A nanobody against a nucleotide kinase: changes at the interface, one mutant at a time

The target was a nucleotide kinase, or perhaps one domain of it, and the binder was a nanobody. All structures and outcomes described here were computed; none was measured. Residues are numbered sequentially along each chain.

Target sequence: MNDNVNHPNHYVKGEIECIDCIKSAIVGKVGIEAFCVGNAIKYLFRYEEKNGIEDVKKARWYIDRLIKELENG
Starting binder sequence: DVQLVESGGGLVQAGGSLRLSCAASGFTFSDYIMYWGRQAPGKGREWVSGIDDDIGLIAYASSVKGRFTISRDNAKNTLYLQMNNLKPEDTALYYCVKELDKPSGPLQSDDDFHYWGQGTQVTVSS

The two are predicted to dock like this:
């Protein structure tokens, strides 16, 4: 059941919302791993409307943090 | 100037509850990812929970998931941590943590990317 009245659409640009991209990408992930993947996607989705290259650098930080978690096991 | 002022700590028996608050000022609170971190005696700082600024993404360390709840009230510039079923292992100095405006470079540690408050002490007796 869809509830458009209670679902903010502030990240709708094309055919899918940012949150739906994140939901799909984090399936099967928990904790800091899911958080890093989700926030990297968020920053890459919105940088042109927000902080430009600084949001891209923040996405890179979360990717680097994710690599650290995966390397440490 | 960025200020993060934590409160709500104290001494509590195991199984008890506390609610921590962090009053934030000096920046647009609603634009930043916020975290709770902690430091137990004789140990390094560790991540406890995070909450993003605008899509509702929330994460917990496995040691606190199901017992702790992070939330924020952007109208009041306040971050919260509800801590239930507290254990002696939860004894630590708890910090409100703000994501930095600009990354300072490649990741070296979480401290290099974040601004930390002064902390509020939580002590859980057995």
């Amino acid at each position: 059941m869809n509830d458009n009245v209670n679902h903010p659409n502030h990240y709708v640009k094309g055919e899918i919302e940012c949150i739906d991209c994140i939901k799909s990408a984090i399936v099967g992930k928990v904790g800091i791993e899911a958080f890093c993947v989700g926030n990297a996607i968020k920053y890459l989705f919105r940088y042109e409307e927000k902080n430009g290259i600084e949001d891209v650098k923040k996405a890179r930080w979360y990717i680097d943090r994710l690599i650290k978690e995966l390397e440490n096991g | 100037d960025v200020q993060l002022v934590e409160s709500g700590g104290g001494l509590v028996q195991a199984g008890g509850s506390l609610r921590l608050s962090c009053a934030a000022s000096g920046f647009t609170f609603s634009d930043y990812i916020m975290y709770w971190g902690r430091q137990a005696p004789g140990k390094g700082r560790e991540w406890v929970s995070g909450i993003d600024d605008d899509i509702g993404l929330i994460a917990y360390a496995s040691s606190v998931k199901g017992r702790f709840t992070i939330s924020r009230d952007n109208a009041k510039n306040t971050l919260y941590l509800q801590m239930n079923n507290l254990k002696p292992e939860d004894t630590a100095l708890y910090y409100c943590v703000k994501e930095l405006d600009k990354p300072s470079g490649p990741l070296q540690s979480d401290d290099d990317f974040h601004y930390w408050g002064q902390g509020t002490q939580v002590t859980v007796s057995s």

The starting design was modelled against a mostly helical face of the target. In CDR1, I33 packed on the target's F35, N39, Y43 and Y62, while Y35 packed on F35 and hydrogen-bonded to Y62. Framework W47 lay on I32. In CDR2, D52 and D53 formed salt bridges with K42, D53 also reached R46, D54 hydrogen-bonded to Y11, and I55 packed on I19, I22 and K42. L57 and A59 covered F35 and its neighbors. In CDR3, E99 bonded to Y43, Y62 and K58, and P103, L107, F113 and H114 lay along K57, K58 and W61. This design was the first template, the version each mutant was built on and compared with.

The first mutant combined D53Y and I55T in CDR2 with F113Y in CDR3. The trio was predicted to be neutral, and the template stayed. D53 had held the target's K42 and R46 by charge; Y53 only grazed K42 and Y43. T55 kept I19 and K42 but lost I22, and Y113 kept W61 but lost K58. D54 gained a salt bridge with K42, which may have offset the charge lost at 53.

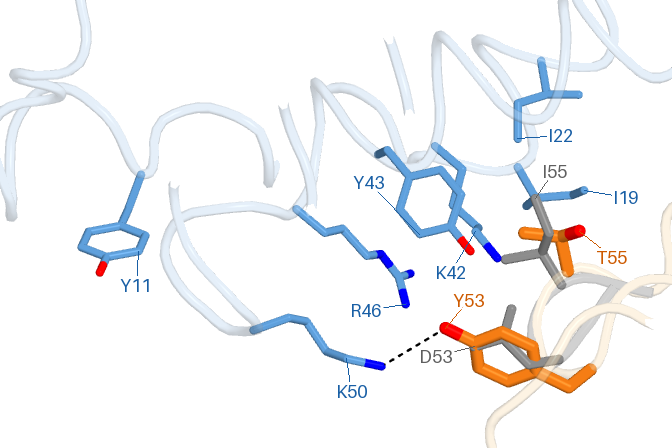
D53Y and I55T, with old side chains in gray, new ones in orange and target residues, including I19, I22, K42 and R46, in blue. Here and below, any dashes link polar atoms that lie close in one sampled model; the text goes by what most predictions agree on, which may be fewer bonds.

The next mutant carried I33Y in CDR1 and F113S in CDR3. It came out behind in the prediction and was set aside. I33 had touched four target residues, but Y33 kept only F35. S113 swapped packing on K58 and W61 for a hydrogen bond to W61. Nearby, Y35 lost its contacts with F35 and Y62. Tyrosine's larger, more polar side chain may suit this spot less well than isoleucine, though the effect of F113S cannot be separated.

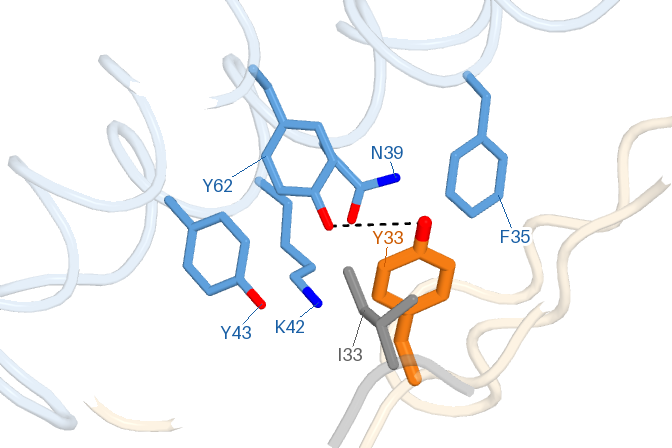
I33Y beside target residues F35, N39, Y43 and Y62.

D52L, in CDR2, was tested alone. It was predicted to be tolerated, with no real change in affinity, so the template stayed. D52 had made a salt bridge with the target's K42; L52 packed on F35 instead. W47 gained contacts with G31 and F35, while I33 and Y35 lost some of theirs. One kind of contact probably made up for the other, since leucine is greasy enough to sit against an aromatic ring.

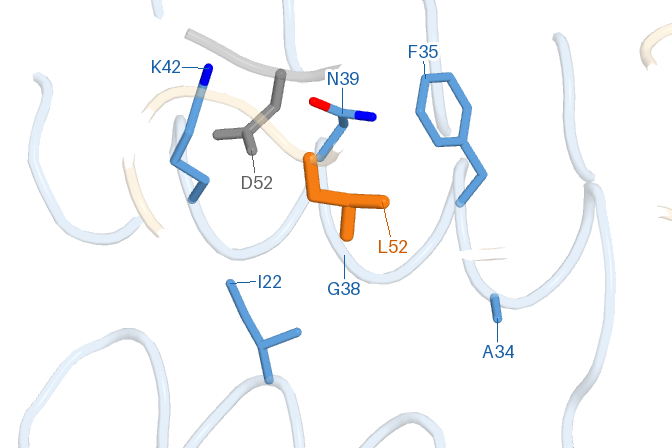
D52L near target residues F35, N39 and K42.

Y35W, in CDR1, was also a single change. Its predicted affinity was higher, and it became the new template. Y35 had packed on the target's F35 and hydrogen-bonded to Y62, whereas W35 made only light contact with F35, W61 and Y62. Position 35 itself therefore does not explain the gain. Around it, W47 added G31 and F35, and L57 added N39, so the benefit may have come through better-placed neighbors.

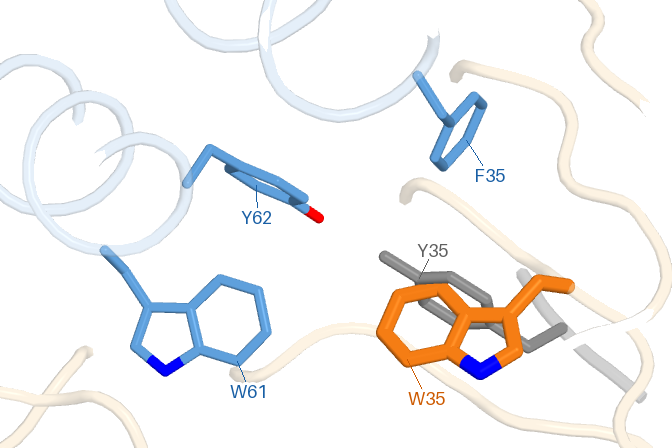
Y35W and the target's F35, W61 and Y62.

Two CDR3 residues changed next, L100Y and K102E. The pair was predicted to be neutral, and the template was kept. Residue 100 brushed the target's K58 before and after. K102 had lightly touched E54; E102 packed on it but placed like charges close together. P103 also lost its contact with K58. Any cost of that repulsion was probably small, as the contact lies at a lightly used spot.

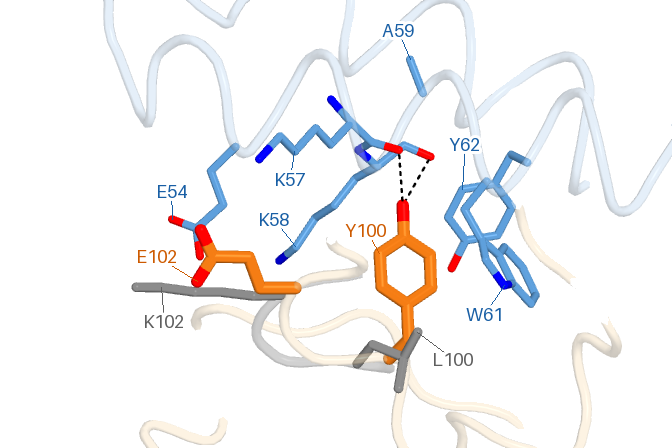
L100Y and K102E near target residues E54, K57 and K58.

The following mutant paired D52Q in CDR2 with G105L in CDR3. It was predicted to be deleterious and went no further. D52's salt bridge with the target's K42 gave way to a hydrogen bond and packing on N39, while L105 gained packing on R60 and W61. L57 lost N39, and E99 lost its packing on K58. The missing salt bridge is a poor explanation by itself, because D52L lost it too and was neutral; the two changes cannot be told apart.

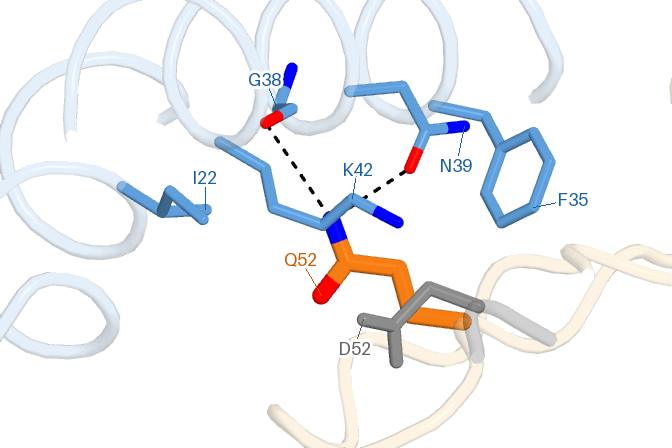
D52Q near target residues N39 and K42.

E99I, in CDR3, was made alone. Predicted affinity was far lower, and the template stayed. E99 had hydrogen-bonded to the target's Y43 and both packed on and formed a salt bridge with K58. I99 packed on W61 and Y62 instead. Isoleucine has neither charge nor hydrogen-bonding groups in its side chain, so it probably could not repay what the acid had supplied.

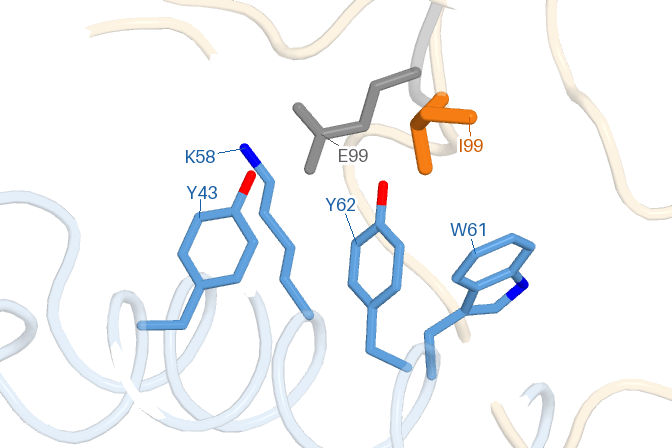
E99I among target residues Y43, K58, W61 and Y62.

Three CDR2 changes came together in the next mutant: I51Y, D54E and I55V. The set was predicted to be damaging and was dropped. Residue 51 grazed the target's F35 either way. E54 gained salt bridges with K42, R46 and K50, and V55 gained I22. Against that, D53 lost its salt bridge with K42, L57 lost N39, and E99 lost its packing on K58. The contacts do not settle which change did the harm.

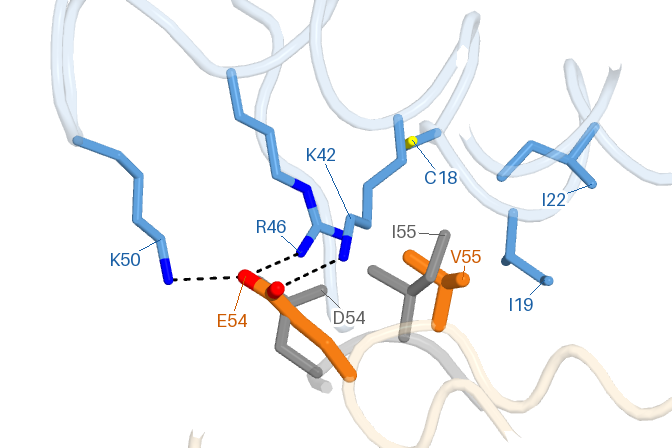
D54E and I55V near target residues I22, K42, R46 and K50.

Another trio joined G50D in CDR2 to L100T and P106L in CDR3. It came out behind in the prediction, leaving the template as it was. D50 packed on the target's F35, the backbone of T100 hydrogen-bonded to K58, and L106 lightly touched R60, W61 and D64. W47, however, lost G31 and F35, and D53 lost K42. A charged residue is a poor match for the ring of F35, which may have contributed.

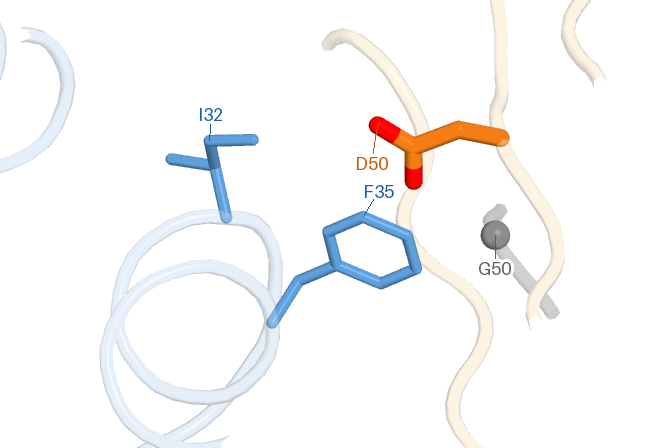
G50D near target residues I32 and F35.

A59Y, in CDR2, was a lone change. Predicted affinity was lower, and the template was retained. A59 had packed on the target's F35; Y59 spread over G31, I32 and F35. At the same time W47 lost its contacts with those same three residues. The bulkier tyrosine probably took the place of the tryptophan instead of adding to it.

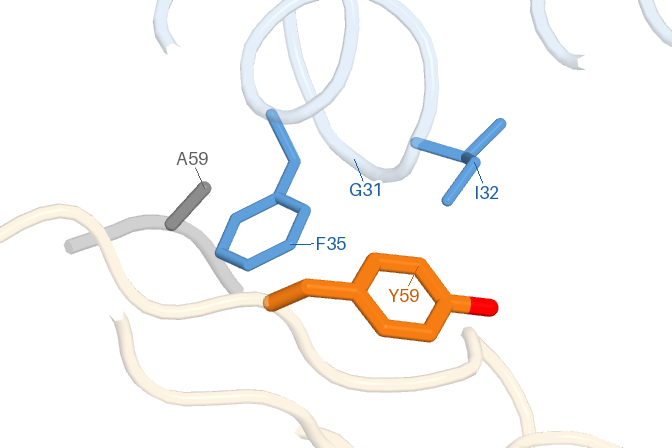
A59Y against target residues G31, I32 and F35.

P103Y and S104D, adjacent in CDR3, were changed together. The pair was predicted to be beneficial and became the template. P103 had packed on the target's K58 and W61; Y103 packed on K57, R60, W61 and D64 and hydrogen-bonded to D64. S104 had made no steady contact, and D104 formed a salt bridge with K57. An aromatic ring and a negative charge both plausibly suit this stretch, but the pair does not show how much each gave.

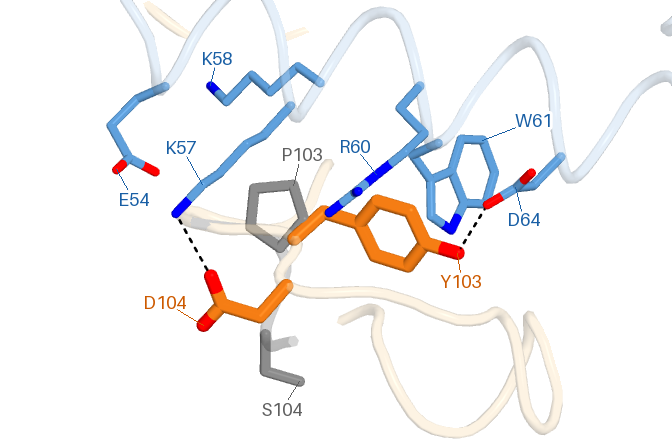
P103Y and S104D near target residues K57, R60, W61 and D64.

Further along CDR3, L107F, D112E and H114E were combined. This mutant came out ahead in the prediction and was carried forward as the template. F107 kept the target's W61, D64 and K68 and added R65. D112 had been out of contact, whereas E112 packed on W61 and formed a salt bridge with R65. H114 had packed on W61; E114 touched nothing steadily. The longer acid at 112 may have helped by reaching R65, though credit belongs to the set.

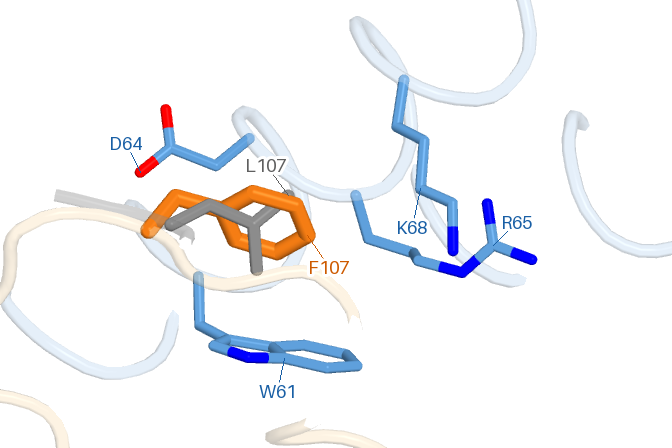
L107F among target residues W61, D64, R65 and K68.

Y103S returned to CDR3 as a single change. It was predicted to be deleterious, so the template kept Y103. The tyrosine had packed on the target's R60 and W61 and hydrogen-bonded to D64; S103 packed on K57 and W61 only. D104 also lost its salt bridge with K57. Serine is small and has no ring, so it likely covers this surface less well.

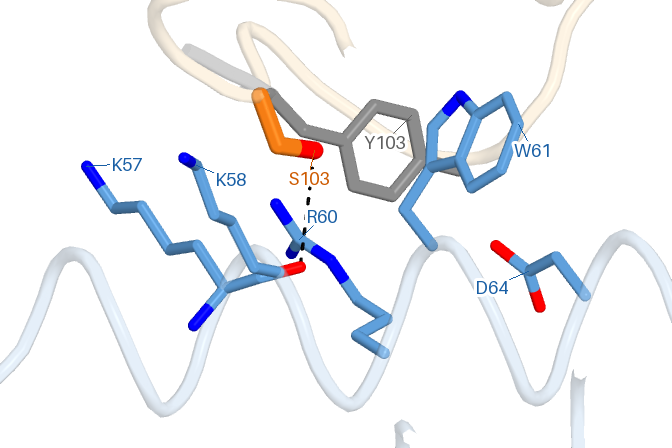
Y103S near target residues K57, R60, W61 and D64.

The next mutant brought together I51L and A59I in CDR2 and E99W in CDR3. Predicted affinity was far lower, and the template stood. No binding arrangement was predicted with confidence, so the new contacts cannot be read. In the template, E99 bonded to the target's Y43, Y62 and K58. Tryptophan cannot replace that negative charge, a likely but unproven part of the loss.

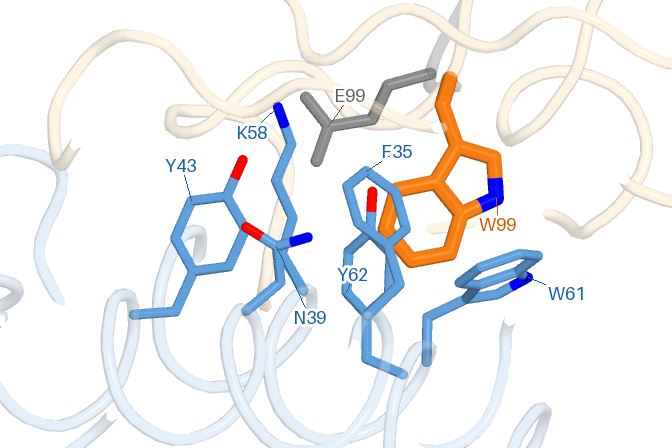
E99W laid onto the earlier design's pose, near target residues Y43, K58 and Y62.

D54Y in CDR2 was then joined with E99W and G105D in CDR3. The trio was predicted to be highly damaging and was rejected. Y54 packed on the target's Y11, C18, I19, I22 and K42, but D54's salt bridge with R46 was gone. W99 kept only packing on K58, and D105 packed on W61. The whole pose shifted, and W47 and D52 lost contacts. Losing the acid at 99 again probably mattered, though three changes were involved.

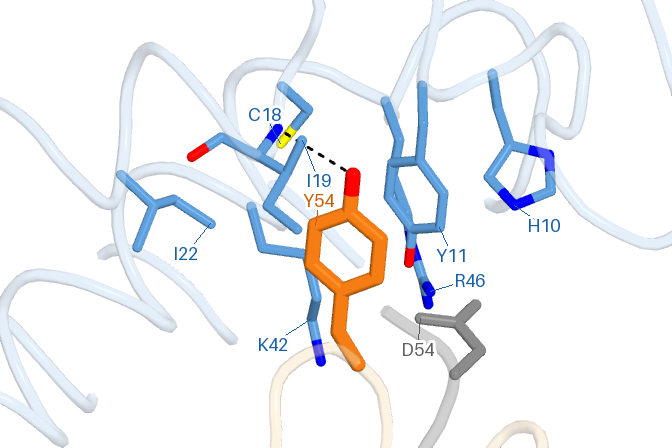
D54Y near target residues Y11, I19, I22, K42 and R46.

I55Y, in CDR2, was made alone. Predicted affinity was far lower, and the template was unchanged. I55 had packed on the target's Y11 and K42; Y55 packed on C18, I19, I22 and K42. Elsewhere W35 lost W61, and W47 lost G31 and F35. The larger side chain gained local contacts but perhaps at the expense of the fit around it.

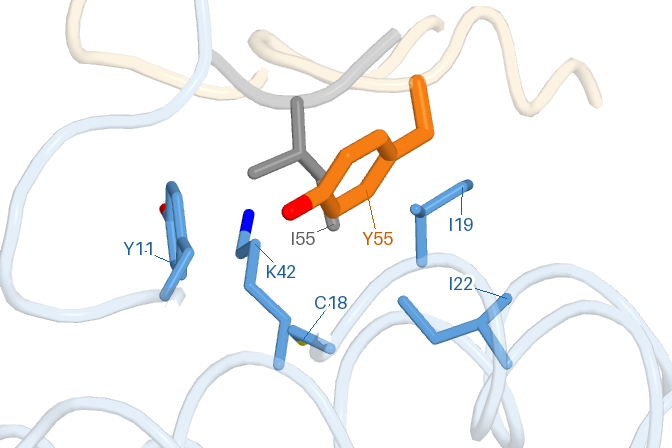
I55Y near target residues Y11, C18, I19, I22 and K42.

The best design overall was therefore the template carrying Y35W, P103Y, S104D, L107F, D112E and H114E, with a predicted affinity far higher than the start's.

Final binder sequence: DVQLVESGGGLVQAGGSLRLSCAASGFTFSDYIMWWGRQAPGKGREWVSGIDDDIGLIAYASSVKGRFTISRDNAKNTLYLQMNNLKPEDTALYYCVKELDKYDGPFQSDDEFEYWGQGTQVTVSS

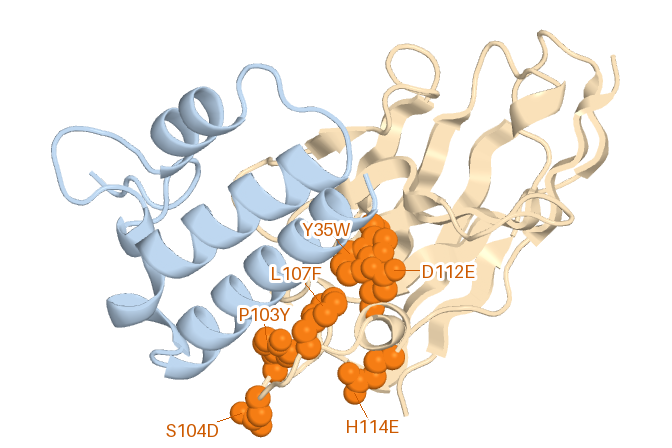
The whole final complex, with the target pale blue, the binder pale orange and the side chains that differ from the start as orange spheres.

For this target, the predictions favor a binder that keeps E99 above all: its acid meets K58, Y43 and Y62, and every mutant without it fell far behind. They favor tryptophan at 35, and compact, greasy residues at 33, 55 and 59, where W47 needs room to lie on G31, I32 and F35. Tyrosine alone at 55 or 59 was costly; at 33 the evidence is mixed with another change. The acids at 52, 53 and 54 face the basic K42 and R46, yet 52 tolerated leucine, and 53 tolerated tyrosine in company, so no single one is shown to be essential. Along the helix bearing W61, an aromatic at 103 is well supported, since serine alone there was worse. Acids at 104 and 112, facing K57 and R65, and phenylalanine at 107 look favorable but were tested only in combination. What to avoid is bulk beside W47 and the loss of charge at 99. More contacts at a changed residue did not reliably mean higher predicted affinity, so the neighbors deserve as much attention as the change itself.